# Mutations in a minibinder against a Frankia DUF2314 protein

The target is the DUF2314 domain-containing protein from Frankia.

Target sequence: MARDQAVFAARSRLVDVRRRFLGRDLPPLGTLIVRHQVAVPDGAEWPWALVSSWQHATLLGGRSLNDGAHPSVAHIRMGRPLRIRSADVVDWAIIDARGEIVEGAWTRRLRAPADTTA

Starting binder sequence: MVEEELKKYPPEEVERKYESVIELLADIYEGLSKEEVAEIMGKKPSSLVLLLLEDDEEQKEAAKQ

Here is the predicted structure of the unmutated complex.
């Protein structure tokens, strides 16, 4: 399935992405963003967040780039700080100083799963 | 390309997202003003803004289910 393949491609590269982020091996004035899965009743959402720290391999610090749509995730708001477990990351992208996507975004235009409890 | 795809969205929505992105980047970069970040980005919305608008639209559609 296209969604699973894209998530796998993104996740299989995370160790290298972290190394590049910590080693300042991104474009000048570039940023790293991640797409992460958050649980909602009967499904999930995949908001993006700008990564500000990744000192521990399992925990990212960042700021949200989207608002959460479901009321249960109303704390997710553009610009607000977030803590993100690496296990919940489904994608990433590297953005250059001009705001252009230069790498990643494997799940672009793919949706988070709509989980039905059946 | 990006400019053409952005035409699918109301101009004020595009402008609002662009300004929010600029403001956040200026806050992260600590040494740059919003005007300086805008200069670096070419004073126009980018593929990041488009990506975020696409995701905002997708989330709105999911919330209707």
């Amino acid at each position: 399935m296209a969604r699973d393949q894209a998530v796998f491609a993104a996740r299989s590269r995370l160790v290298d992405v972290r190394r590049r982020f910590l080693g300042r091996d991104l474009p000048p004035l570039g940023t790293l963003i991640v797409r992460h899965q958050v649980a909602v009743p009967d499904g999930a959402e995949w908001p993006w967040a700008l990564v500000s720290s990744w000192q521990h391999a399992t925990l990212l610090g960042g700021r949200s780039l989207n608002d959460g749509a479901h009321p249960s995730v109303a704390h997710i708001r553009m610009g607000r700080p977030l803590r993100i477990r690496s296990a919940d990351v489904v994608d990433w992208a590297i953005i250059d100083a001009r705001g252009e996507i230069v790498e990643g975004a494997w799940t672009r235009r793919l949706r988070a799963p709509a989980d039905t409890t059946a | 390309m990006v400019e053409e795809e952005l035409k699918k969205y109301p101009p004020e929505e595009v402008e609002r997202k662009y300004e929010s992105v600029i403001e956040l980047l200026a806050d992260i970069y600590e040494g740059l003003s919003k005007e300086e970040v805008a200069e670096i980005m070419g004073k126009k919305p980018s593929s990041l803004v488009l990506l975020l608008l696409e995701d905002d639209e997708e989330q709105k559609e999911a919330a209707k289910q």

All structures and effects on binding described here are computed predictions rather than measurements.

## S47->G

The mutation S47->G is predicted to diminish binding relative to the starting design, which is the initial reference. In binder helix 4, S47 rests against target E100 and I101 and hydrogen-bonds to both. Glycine keeps only the bond from its own backbone to E100. The missing side chain probably explains the loss, although glycine may also loosen the helix. Serine is retained.

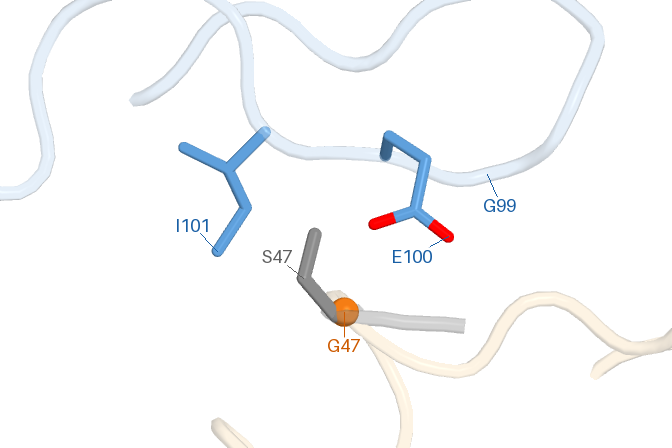
S47->G, with the old side chain in gray, the new residue in orange and target G99, E100 and I101 in blue. Each close-up shows one of several predicted models, with close polar atoms joined by dashes; the description keeps to bonds found in a majority of the models.

## Q59->N

Q59->N comes out ahead in the prediction. Binder Q59, in helix 4, only grazes the target around E45 to P47 and N66 to A69. Asparagine, shorter by a methylene, settles against E45 and hydrogen-bonds to the backbone of W46, which suggests that its amide is better placed.

Elsewhere, binder L48 gains contact with target G99, and binder A63 with target A69. The backbone hydrogen bond from binder S47 to target E100 is lost, as is the salt bridge from binder E54 to target R109. This variant becomes the reference.

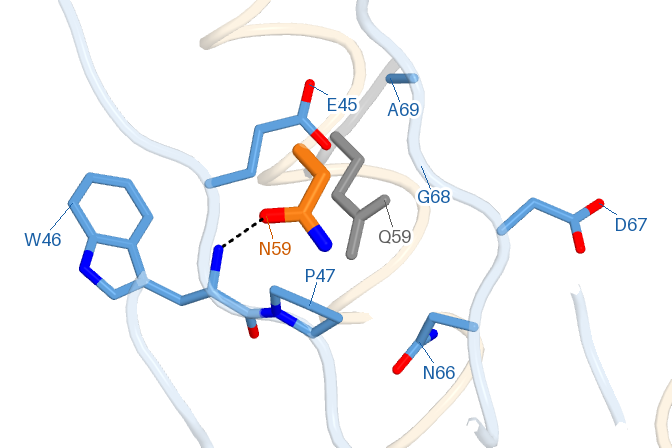
Q59->N beside target E45, W46, P47 and N66 to A69.

## D55->G

With D55->G, predicted binding is essentially unchanged. Binder D55, in helix 4, forms a salt bridge with target R35 and lies against W48 and N66, whereas glycine merely brushes R35 and N66. The contacts do not explain why giving up these interactions costs so little. The reference keeps aspartate.

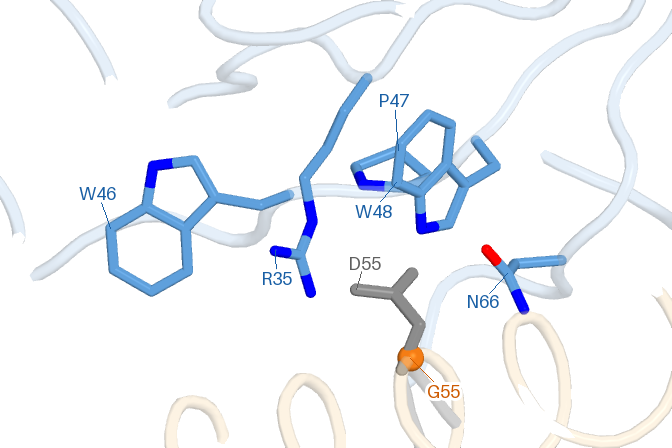
D55->G with target R35, W48 and N66.

## E54->L

The E54->L variant falls behind the reference in the prediction and is set aside. Leucine at this helix 4 position still touches target R108 but cannot form the salt bridge that glutamate makes. Binder D55 and E58 pair with R108 instead, and D55 trades its packing against target N66 for a hydrogen bond to W48. These new interactions apparently do not make up for the acid lost at position 54.

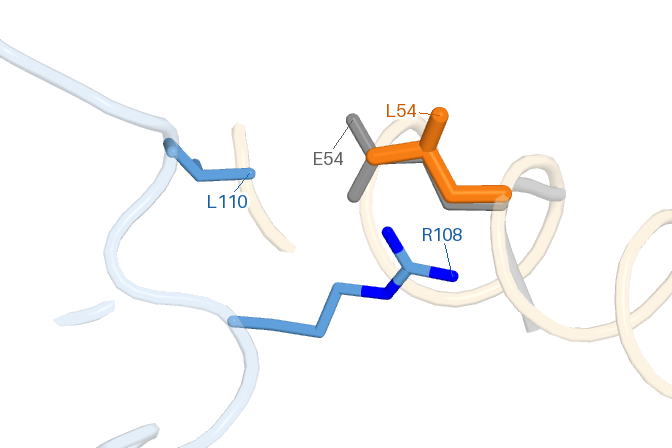
E54->L near target R108 and L110.

## N59->K

N59->K is predicted to diminish binding, so asparagine stays. Lysine leaves target E45 and W46, reaching instead to A69 and hydrogen-bonding to the backbone of D67. Binder E54 and D55 gain polar contacts, but binder K17 loses its hydrogen bond to target L65, and binder M41 and L48 no longer nestle against target G99. The long side chain may shift how helix 4 is seated, at a cost to distant contacts.

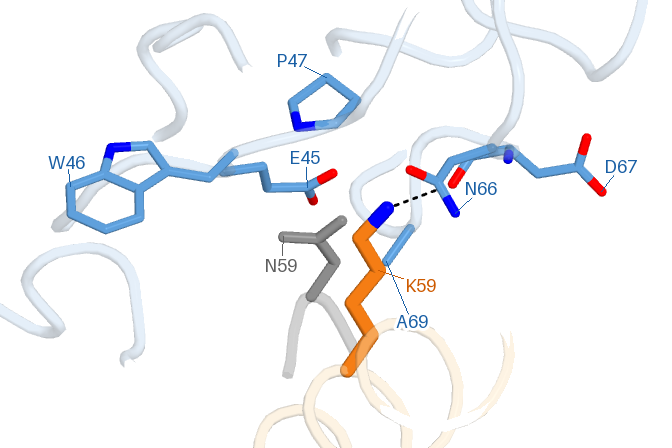
N59->K among target E45, W46, D67 and A69.

## M41->D

In the prediction, M41->D comes out far behind the reference. Binder M41 extends from helix 3 to lie against R98 and G99 in a target loop, while aspartate hardly reaches R98 and forms no salt bridge with it. Among other shifts, binder L24 loses contact with target R63, and binder S47 loses its hydrogen bond to target I101. A short, charged group seems a poor substitute for methionine's nonpolar reach, even beside an arginine. The mutation is dropped.

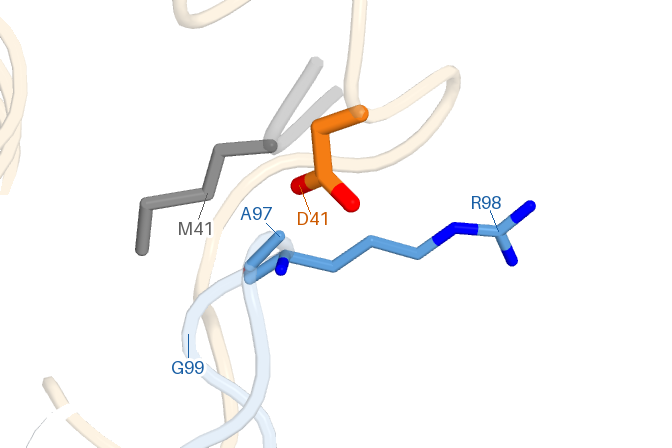
M41->D facing target A97, R98 and G99.

## M41->L

M41->L is predicted to diminish binding and is not carried forward. Leucine preserves the hydrophobic character of the position but only skims target A97, R98 and G99, and the bond from binder S47 to the target I101 backbone again disappears. Hydrophobicity alone thus appears insufficient, and the longer, unbranched shape of methionine may be what suits this loop.

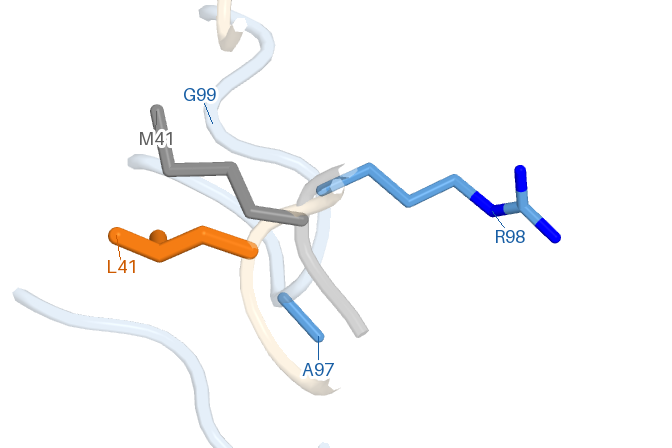
M41->L with target A97, R98 and G99.

## E57->A

The E57->A variant comes out level with the reference in the prediction. Binder E57, in helix 4, has only a glancing contact with target R111, and alanine has no consistent partner, as befits a peripheral position. Contact between binder Y29 and target T31 is lost without evident cost, as is the hydrogen bond from binder S47 to target I101. Loss of that bond alone is therefore unlikely to explain the position 41 results. Glutamate remains.

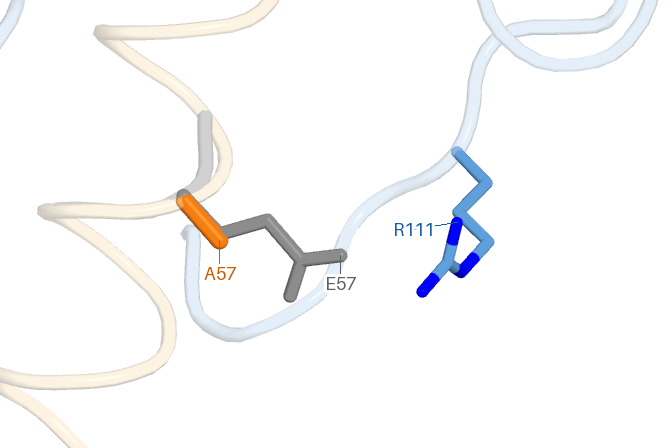
E57->A next to target R111.

## D27->E

D27->E leaves predicted binding about where it was. Either acid at this helix 2 position forms a salt bridge with target R63, so the pairing seems to tolerate an extra methylene without profiting from it. Because the charge is conserved, the variant does not show how much the bridge itself contributes. The reference retains D27.

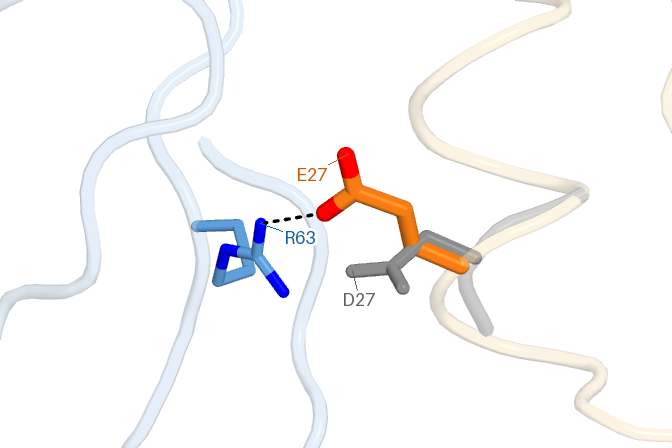
D27->E opposite target R63.

## L52->F

L52->F is predicted to diminish binding sharply. Binder L52, in helix 4, fits against target W48 and L65 while its backbone hydrogen-bonds to N66. The phenylalanine variant cannot be placed on the target reliably, so its contacts are unknown. One plausible reading is that the rigid aromatic ring is too large for the space leucine occupies. Leucine is kept.

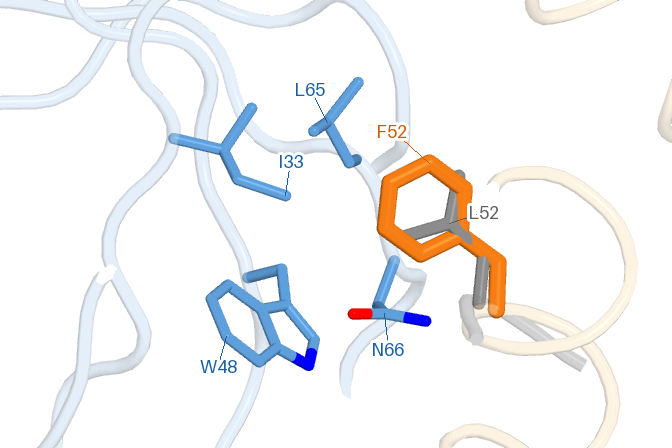
L52->F with target I33, W48, L65 and N66.

## L51->Q

The prediction puts L51->Q far behind, and the reference stands. Glutamine at this helix 4 position touches the same target residues as leucine: W48, I101 and R108. However, it brings a polar amide to a largely nonpolar surface, probably shedding water without adequate compensation. Binder M41 and L48 also lose their packing against target G99, and binder E54 loses its salt bridge with R108.

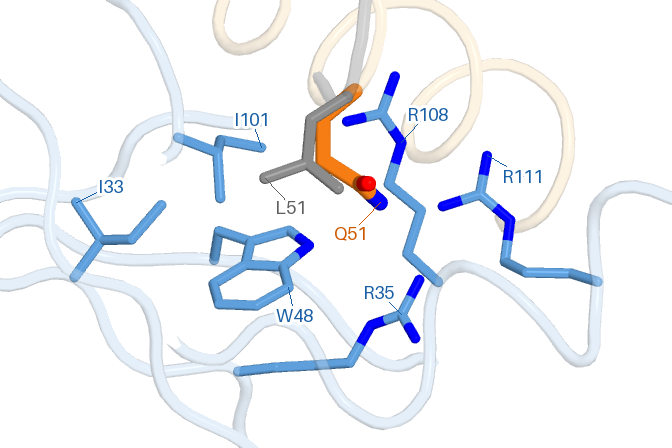
L51->Q amid target residues including W48, I101 and R108.

## D55->P

D55->P comes out behind in the prediction and is discarded. Proline stays against target W48 but gives up the R35 salt bridge and the N66 contact, and binder A63 parts from target A69. Since glycine also forgoes the salt bridge with little effect, the likelier cause is proline itself, which lacks a backbone NH and may distort helix 4.

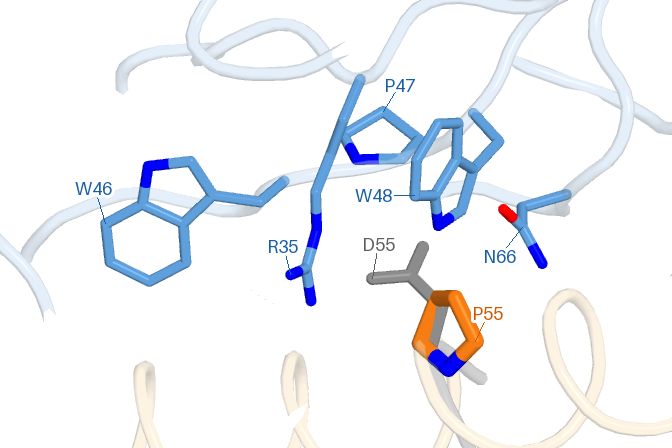
D55->P beside target R35, W48 and N66.

## N59->S

For N59->S, the prediction shows no appreciable change. Serine makes only faint contact with target E45 and A69 and lacks asparagine's hydrogen bond to the W46 backbone, so that bond appears dispensable. Taken with the glutamine and lysine results, this suggests that a compact side chain matters more here than any particular contact. N59 stays in the reference.

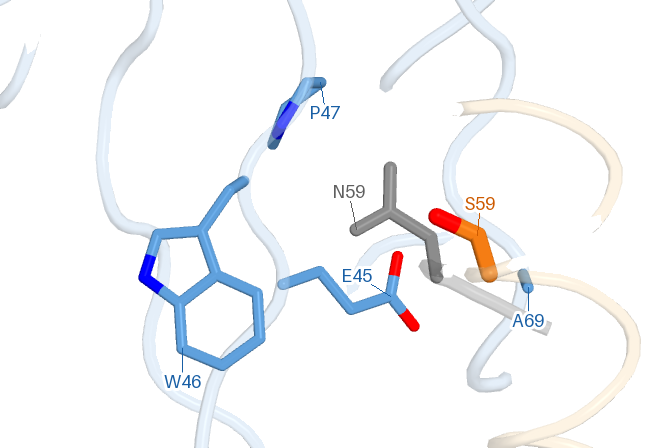
N59->S near target E45, W46, P47 and A69.

## V21->K

V21->K is predicted to diminish binding greatly. Binder V21, in helix 2, only brushes target M78, and lysine finds no lasting target contact. Binder K17 gains contact with M78, but binder L24, Y29 and I40 lose contact with target G79, T31 and A97, respectively. Direct contacts at position 21 do not explain so large an effect; valine may instead support the binder's own helical packing. It is retained.

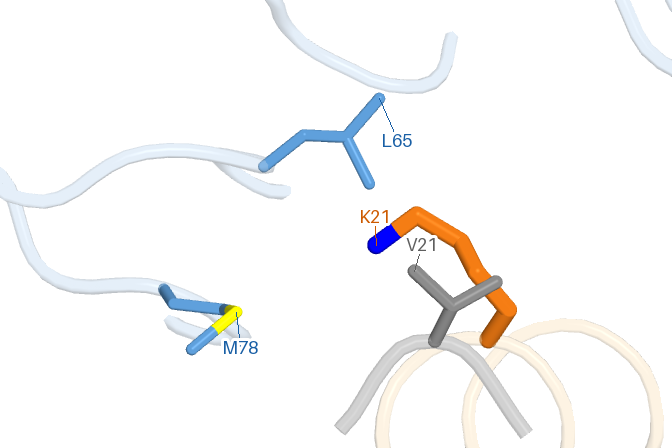
V21->K with target L65 and M78.

## S47->E

S47->E is predicted to boost binding. Like serine, glutamate lies against target I101 and hydrogen-bonds to its backbone, but it also reaches target R108 to form a salt bridge. That pairing apparently outweighs both its closeness to the like-charged target E100 and the lost contact between binder M41 and target G99. With the glycine result, this points to a position that rewards a side chain able to make polar contacts. The variant, carrying S47->E + Q59->N, becomes the reference.

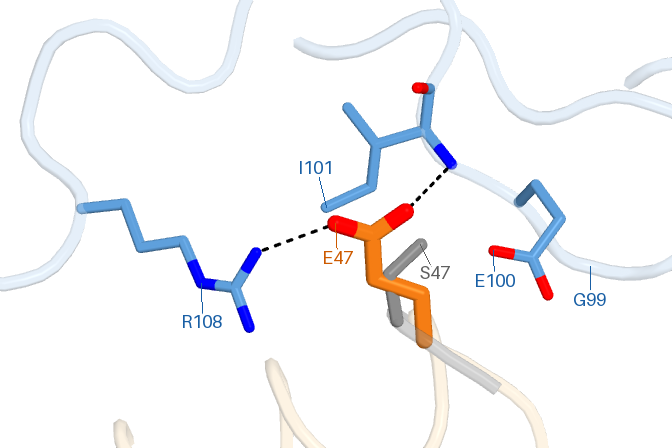
S47->E beside target G99, E100, I101 and R108.

## S20->I

Against the new reference, S20->I comes out behind in the prediction. Both serine and isoleucine at this helix 2 position touch target M78. Binder R16, L25 and I40 gain contacts with target M78, T31 and L29, respectively, while binder S46 loses its hydrogen bond to the target G99 backbone. The added bulk may nudge the binder into a less favorable seating despite the new contacts. Serine stays.

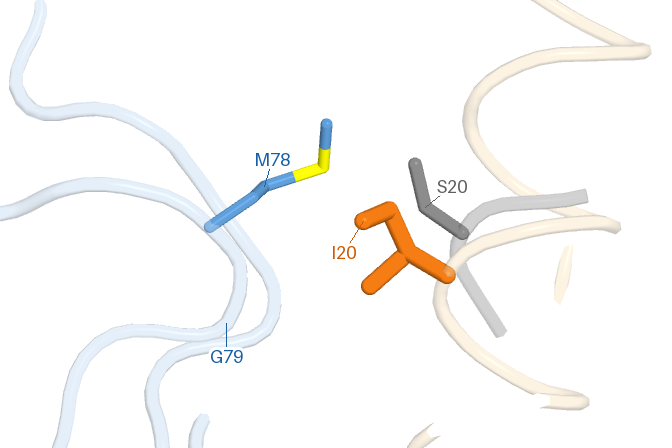
S20->I next to target M78 and G79.

## M41->I

M41->I is predicted to diminish binding by a wide margin and is not adopted. Isoleucine lies against target R98 just as methionine does in the reference, so the contacts do not account for the difference. As with aspartate and leucine, a shorter, branched side chain may fit less well, either against the target loop or within the binder.

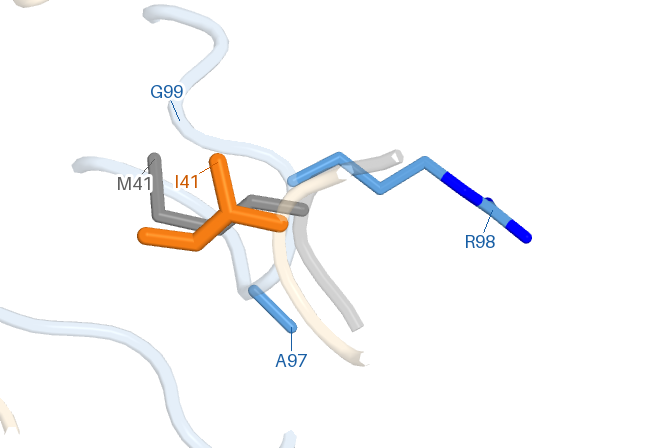
M41->I facing target A97, R98 and G99.

## S47->E + Q59->N

The best design overall carries S47->E + Q59->N. It comes out far ahead of the starting design in the prediction, and its interface is modelled with confidence.

Final binder sequence: MVEEELKKYPPEEVERKYESVIELLADIYEGLSKEEVAEIMGKKPSELVLLLLEDDEENKEAAKQ

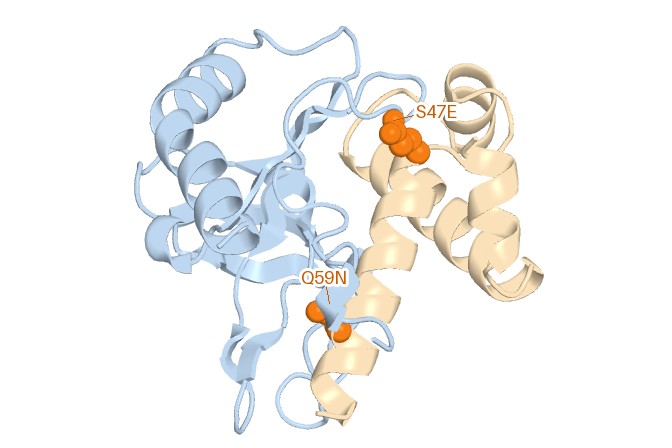
The whole final complex, with the target in pale blue, the binder in pale orange and the side chains from S47->E + Q59->N as orange spheres.

## What the predictions favor

The modelled interface centers on binder helix 4, where L48, L51 and L52 cover target I95, I101, W48 and L65. The predictions favor leucine over a polar amide at position 51 and over an aromatic ring at 52. Beside this nonpolar patch, they favor glutamates at binder positions 47 and 54, both paired with target R108, and a compact polar residue such as asparagine or serine at 59.

Outside helix 4, methionine is preferred at binder position 41, against target R98, over aspartate, leucine and isoleucine. In helix 2, valine is favored at 21 and the small serine at 20, while either acid at 27 pairs with target R63.

Binder positions 55 and 57 tolerate glycine and alanine, respectively, so not every acid near an arginine appears essential. The predictions do argue against proline at 55, glycine at 47, leucine at 54, isoleucine at 20, and lysine at 21 or 59.